The target is a bacterial VOC domain-containing protein. Its site centres on an exposed loop, flanked by helices and strands, and the binder is a nanobody of 118 residues.

Here is the target: MKRQDDQPPQATSGWGWRYHHTGIPTRQKRNGERYLPEFKMYVSGFPESPYGIEWMRFEPGSPISELVQTVPHLAFEVDDLDGALEGKQILTAPCSPSSGVTVAMIIDNGCPIELLEFKRSD

And here is the starting nanobody: EVQLVESGGGLVQPGGSLTLSCAASGSTSSINSYAWYRQAPGKKRELVAGIISDGRTYYADSVKGRFTISRDNAKNSVYLQMNSLRAEDTAVYYCAVVLKGVPQSQHWGQGTLVTVSS

Predicted structure:
Amino acid sequence: MKRQDDQPPQATSGWGWRYHHTGIPTRQKRNGERYLPEFKMYVSGFPESPYGIEWMRFEPGSPISELVQTVPHLAFEVDDLDGALEGKQILTAPCSPSSGVTVAMIIDNGCPIELLEFKRSD
Amino acid sequence: EVQLVESGGGLVQPGGSLTLSCAASGSTSSINSYAWYRQAPGKKRELVAGIISDGRTYYADSVKGRFTISRDNAKNSVYLQMNSLRAEDTAVYYCAVVLKGVPQSQHWGQGTLVTVSS
Repeated sequence: MKRQDDQPPQATSGWGWRYHHTGIPTRQKRNGERYLPEFKMYVSGFPESPYGIEWMRFEPGSPISELVQTVPHLAFEVDDLDGALEGKQILTAPCSPSSGVTVAMIIDNGCPIELLEFKRSD
Repeated sequence: EVQLVESGGGLVQPGGSLTLSCAASGSTSSINSYAWYRQAPGKKRELVAGIISDGRTYYADSVKGRFTISRDNAKNSVYLQMNSLRAEDTAVYYCAVVLKGVPQSQHWGQGTLVTVSS
């Protein structure tokens, strides 16, 4: 008997994308939340998670996409963001939320996927 | 609150050129990146080009080498120079902005039509 999920996904096994985190939306207040005022959201769990699990709780009026507020997202580090975006359904065009990192969002299978490119140190 | 005004669309022959412009006004200090999208009739809207606050650019493969995005931060404006236009470039072109620190907060213009036809 062969499970349909017994082959590794191409992003990590063939494209060299490296898992970074999973963001899970919740309505439940959690211990140890940190508030991000620019996003009107609370985050928790990521610093203590060896698996990169980040819980997100959103205030009314949060500027974050409804899809990200309602569906878990996966995030991957990529070496070449431009190449990674080719042929993809774009949710959010590339932007730089902080120095040394460029981020974009795509949609796959109804799920938001975050792509992160970190600037190399010279 | 950010408002976007696109201009520069029109009718052009294959092989021709156009420059699209988008001027942002209002709360422009929060803009991190500009993007151009396009949507042809019966097709999904696609990202064409993007430019980030540090000057880095992105282009879809279908327009690389023909289109150039640029921004003028003093004028809060973004431009799309379109060269070697083809019939398949016919679409409504939309300007969008992504706000600082909020990658899912895209704001859209009303669009400008580009028609490439003999």

Every structure and binding change that follows is a computational prediction rather than a measurement. Numbering runs sequentially along each chain, without an antibody scheme. Each mutant is built on, and compared with, the working design, meaning the best so far.

We begin in CDR3, with V to F at position 98 and V to I at position 102: probably far looser binding than the start. The binder's V98 rests against target T92 and C95, and its V102 against target F39, P63 and I64. The mutant cannot be placed reliably, so crowding by the larger ring is only a guess.

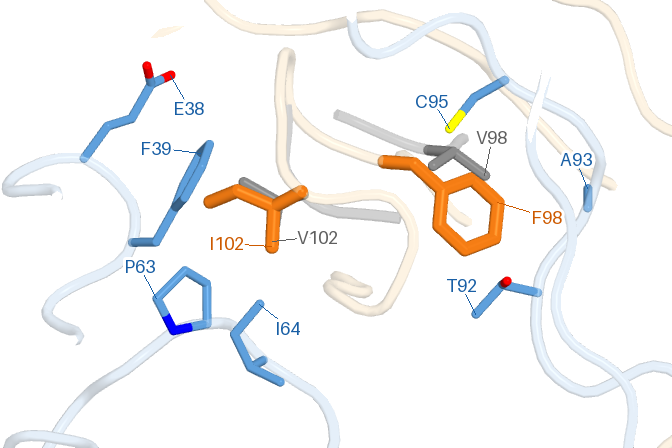
V to F at position 98 and V to I at position 102, with old side chains gray, new ones orange, and target residues, including F39, T92 and C95, blue. In every panel, a dashed line is a polar contact in that particular model; some don't hold up in repeat predictions, and the text doesn't count them.

With S to V at position 33 and Y to R at position 59, the nanobody is likely to bind far less avidly. S33, in CDR1, hydrogen-bonds to the backbone of target P94, while Y59, in CDR2, only grazes target E86. No dependable pose emerges, perhaps because valine lacks serine's hydroxyl.

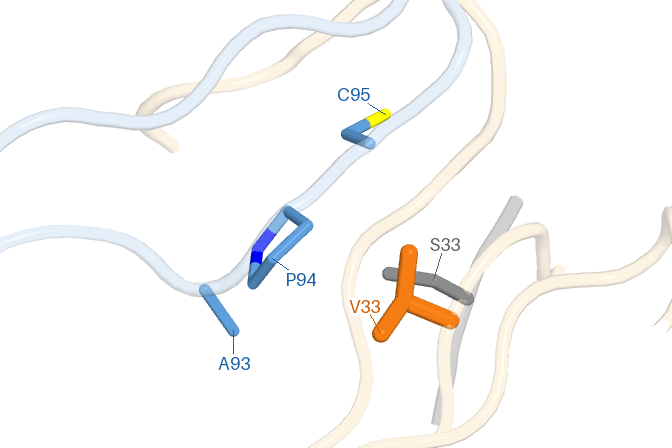
S to V at position 33, beside target A93, P94 and C95.

Once we swap V to T at position 98, the binder is expected to grip far more loosely. Threonine has nearly valine's shape, yet the complex becomes uncertain, suggesting that the spot against target T92 and C95 needs a nonpolar partner.

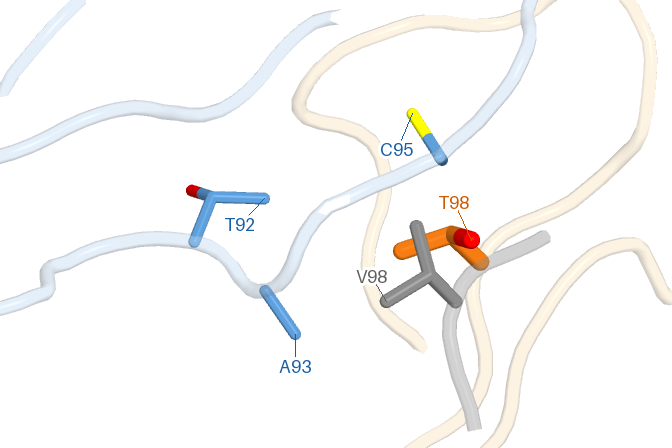
V to T at position 98, beside target T92, A93 and C95.

For Y to A at position 58 with V to A at position 102, the computed verdict is strongly detrimental. Y58, in CDR2, lies across target D82, L85 and P94. The new contacts are unclear, but the alanines presumably remove packing from both loops.

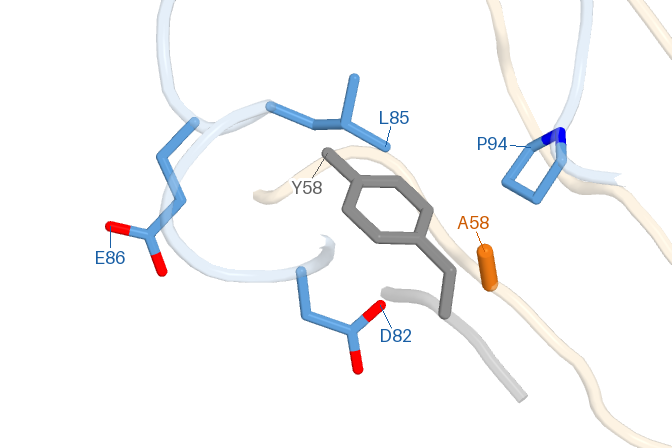
Y to A at position 58, near target D82, L85 and P94.

When we examine R to P at position 56 with Y to R at position 58, the prediction is a large loss. The binder's R56 forms salt bridges with target D82 and E117, which proline cannot do. A nearby arginine apparently fails to compensate, though we have no trustworthy pose to inspect.

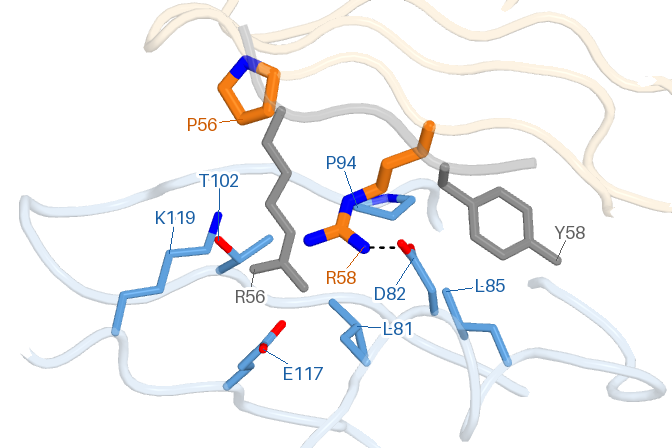
R to P at position 56 and Y to R at position 58, near target D82, T102 and E117.

On V to P at position 102 with P to Y at position 103, the predicted call is far better. In CDR3, P103 offered a backbone hydrogen bond to target T92. Y103 instead hydrogen-bonds to target H21, H73 and E114, packs against I64, V68 and M105, and pairs its backbone with that of S65. The binder's P102 keeps only target F39 of valine's partners. A ring tipped with a hydroxyl plausibly suits this partly greasy, partly polar pocket, but the swaps cannot be credited separately. Both enter the working design.

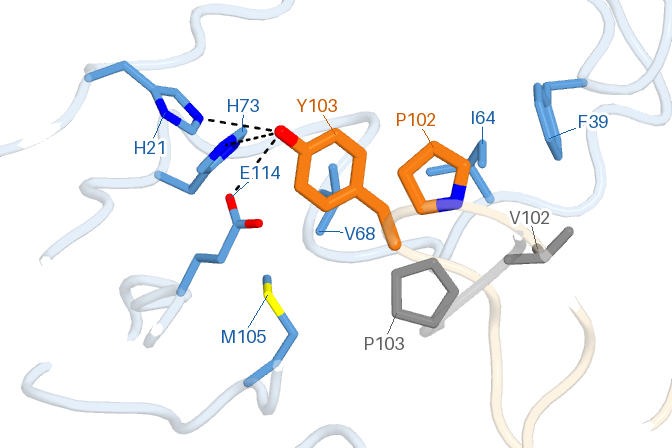
V to P at position 102 and P to Y at position 103, with target H21, F39, H73 and E114.

Now take S to W at position 33 with Y to R at position 59: probably far looser. The binder's small serine fits against target P94 and C95, where tryptophan may simply lack room. The model settles on no clear arrangement.

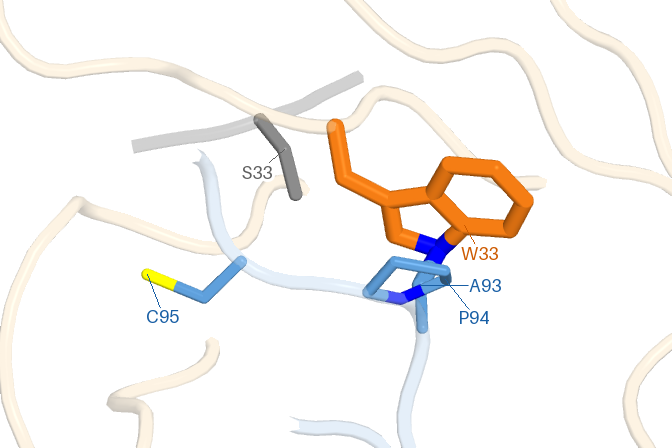
S to W at position 33, beside target A93, P94 and C95.

The mutant with N to M at position 32 and S to M at position 33 is likely to bind much less avidly. These CDR1 residues hydrogen-bond to the target backbone at S96 and P94, respectively. Methionine is poorly equipped for that, which may be why no convincing complex appears.

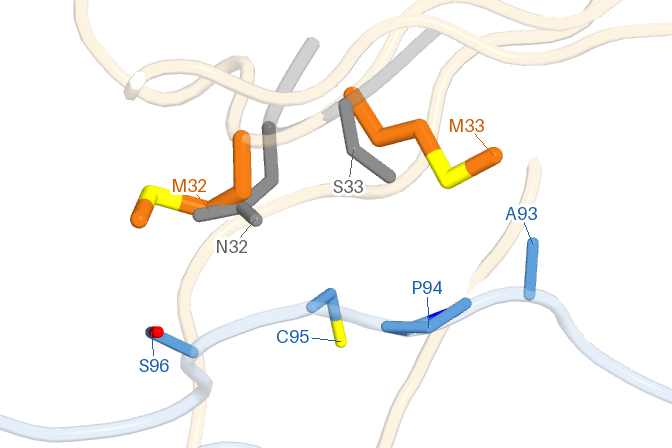
N to M at position 32 and S to M at position 33, along target P94, C95 and S96.

Make P to H at position 102 and S to I at position 105, and the predicted grip is far looser. H102 only brushes target F39 and P97, while I105 trades a backbone hydrogen bond with target P63 for packing on F39 and P63. The binder's Y103 also loses its bonds to target H21 and S65, so the cost may be partly indirect.

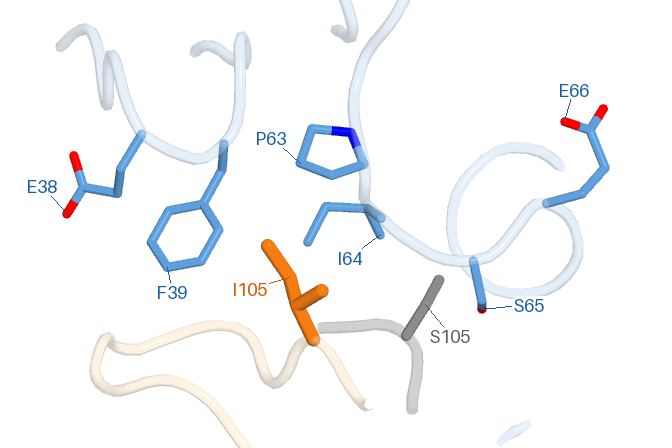
S to I at position 105, near target F39, P63 and S65.

For Y to N at position 58 with Y to N at position 103, the modelled verdict is heavily detrimental. N58 touches target P94 instead of D82, L85 and E86. N103 retains only target I64, and seems too short to reach the pocket's polar groups.

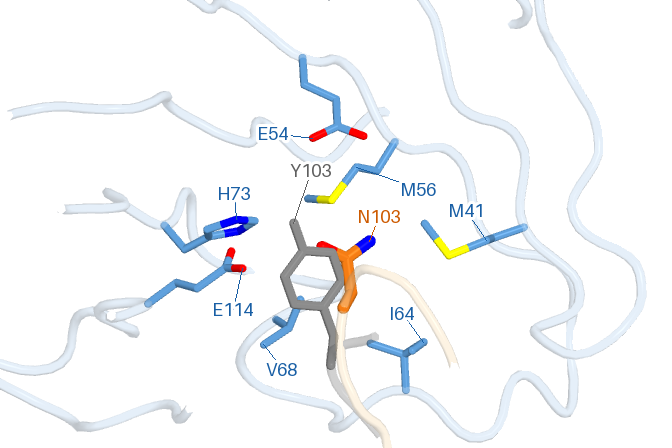
Y to N at position 103, with target I64, H73 and E114.

Examining P to L at position 102, we find a predicted loss. Leucine leaves target F39 for T92, V103, A104, M105 and E114, while the binder's framework Y37 loses target A93. This wider packing does not explain the result; perhaps proline's rigidity helps shape CDR3.

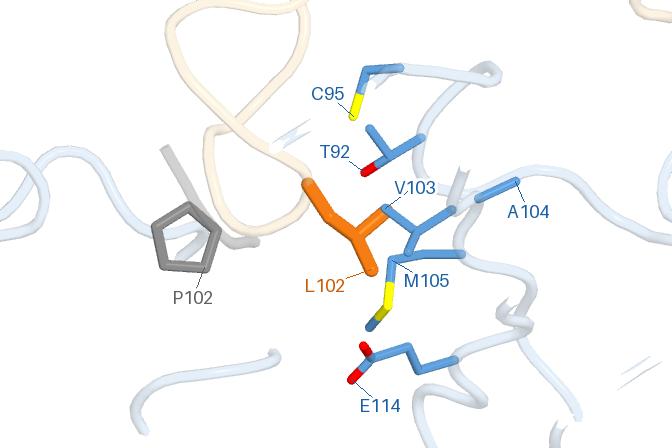
P to L at position 102, with the old binder laid onto the new pose, near target T92, V103 and M105.

On S to Y at position 105 with Q to H at position 106, the computed call is far worse. In the working design, S105 bonds backbone to backbone with target P63, and Q106 hydrogen-bonds to the target backbone at L91 and A93. Rings may fit this end of CDR3 poorly, although the mutant's placement is uncertain.

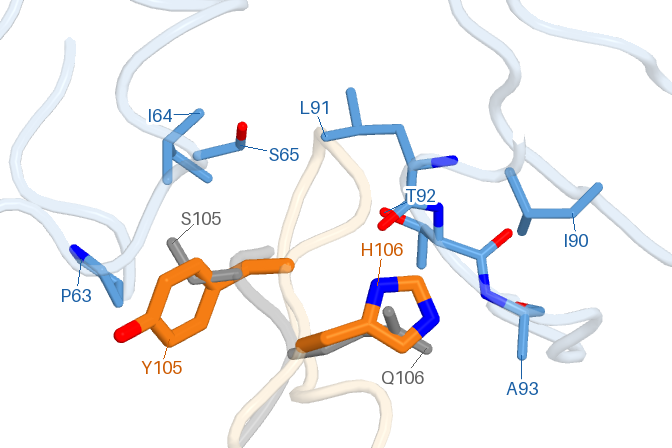
S to Y at position 105 and Q to H at position 106, laid onto the earlier design's pose, near target P63, L91 and A93.

Consider Q to Y at position 104: probably looser than the working design. Glutamine leans on target F39 and P63, whereas tyrosine moves to T92, C95, P97 and V103. Next door, the binder's Y103 gives up target H21, S65 and V68 for M41, E54 and M56, suggesting that the new ring unsettles its neighbour.

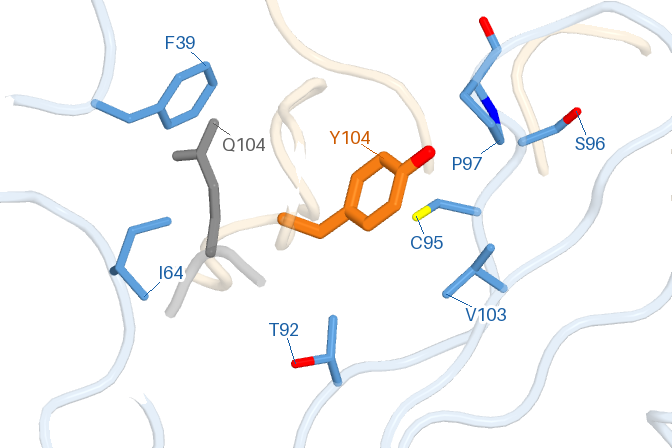
Q to Y at position 104, among target F39, T92, C95 and P97.

With I to S at position 52 and Y to R at position 103, binding is likely to be far weaker. I52, in CDR2, covers target P94, C95 and S96, and serine offers less surface. Arginine may also be a poor substitute for tyrosine beside the target's histidines, but no reliable pose lets us check.

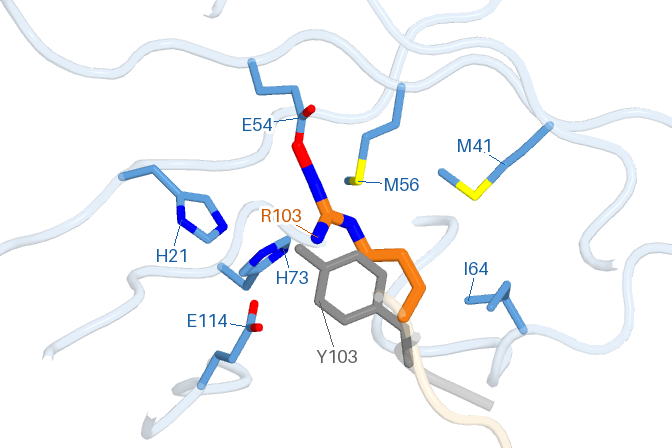
Y to R at position 103, with target H21, H73 and E114.

Once we swap I to V at position 52, the binder is expected to grip more tightly. Valine touches the same target P94, C95 and S96, so local contacts do not explain the gain. In CDR3, K100 takes over target F39 from P102, which now meets target C95 and makes a backbone hydrogen bond to T92. V52 joins the working design.

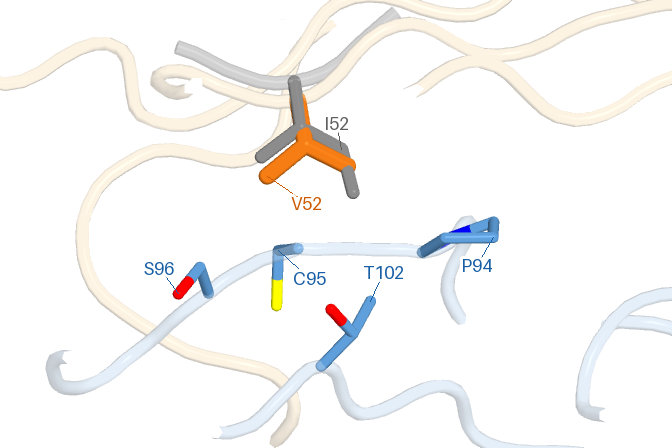
I to V at position 52, against target P94, C95 and S96.

For N to Q at position 32 with S to Y at position 53, the predicted verdict is sharply detrimental. Y53, in CDR2, presses on target S96, which serine hardly reached, but the longer Q32 loses asparagine's hydrogen bond to that residue's backbone. The newly gained CDR3 contacts also disappear, and either loss could matter.

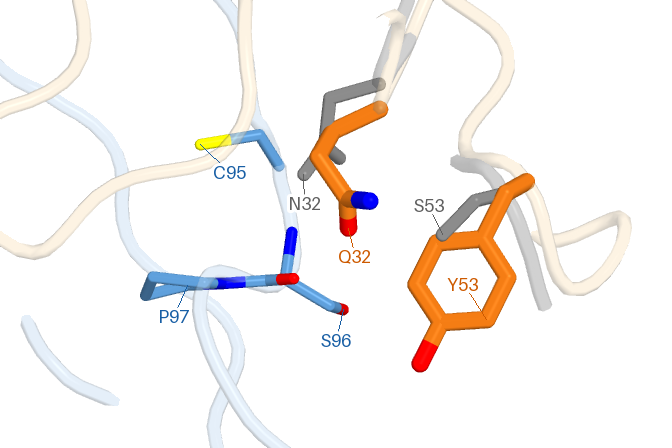
N to Q at position 32 and S to Y at position 53, beside target C95, S96 and P97.

When we examine Y to L at position 58 with S to A at position 105, the prediction is a gain. L58 keeps the packing against target L81, D82 and P94, while giving up T102 and a hydrogen bond to E117. A105, like serine, only skims target P63 and S65. The contacts reveal no clear source for the improvement, and both swaps are kept.

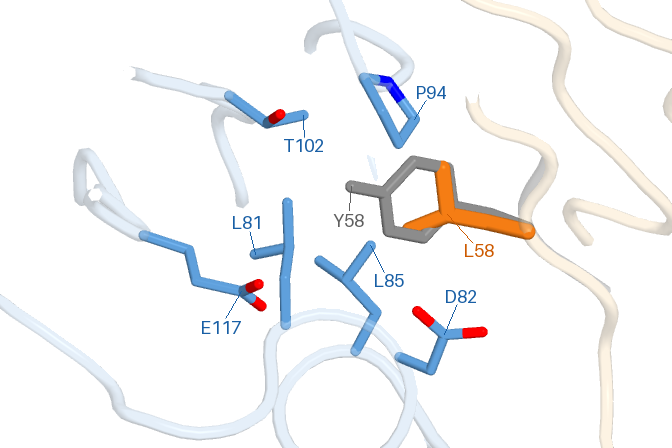
Y to L at position 58, near target L81, D82, P94 and E117.

That makes the best design overall the one carrying V52, L58, P102, Y103 and A105. Its interface is modelled with confidence, and it is predicted to bind far better than the start.

Here is its sequence: EVQLVESGGGLVQPGGSLTLSCAASGSTSSINSYAWYRQAPGKKRELVAGIVSDGRTLYADSVKGRFTISRDNAKNSVYLQMNSLRAEDTAVYYCAVVLKGPYQAQHWGQGTLVTVSS

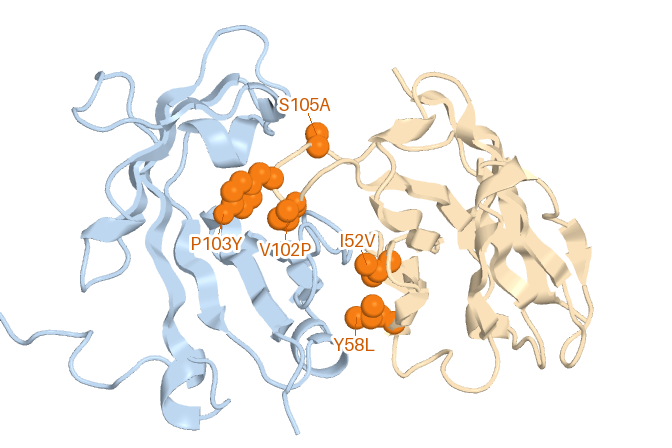
The whole final complex, with the target pale blue, the binder pale orange, and side chains that differ from the start as orange spheres.

So what does this target want? In CDR3, the predictions favor proline at 102 together with tyrosine at 103, reaching target H21, H73 and E114. Along the target's exposed loop, they favor modest nonpolar side chains: valine at binder positions 52 and 98, and leucine at 58, tested alongside alanine at 105. They favor keeping the binder's N32, S33 and Q106 for hydrogen bonds to that loop's backbone, and R56 opposite target D82 and E117, though these were changed only in double mutants. And they argue against a polar group at binder position 98, leucine at 102, tyrosine at 104 and, less certainly, extra bulk at 32, 33, 98 or 105.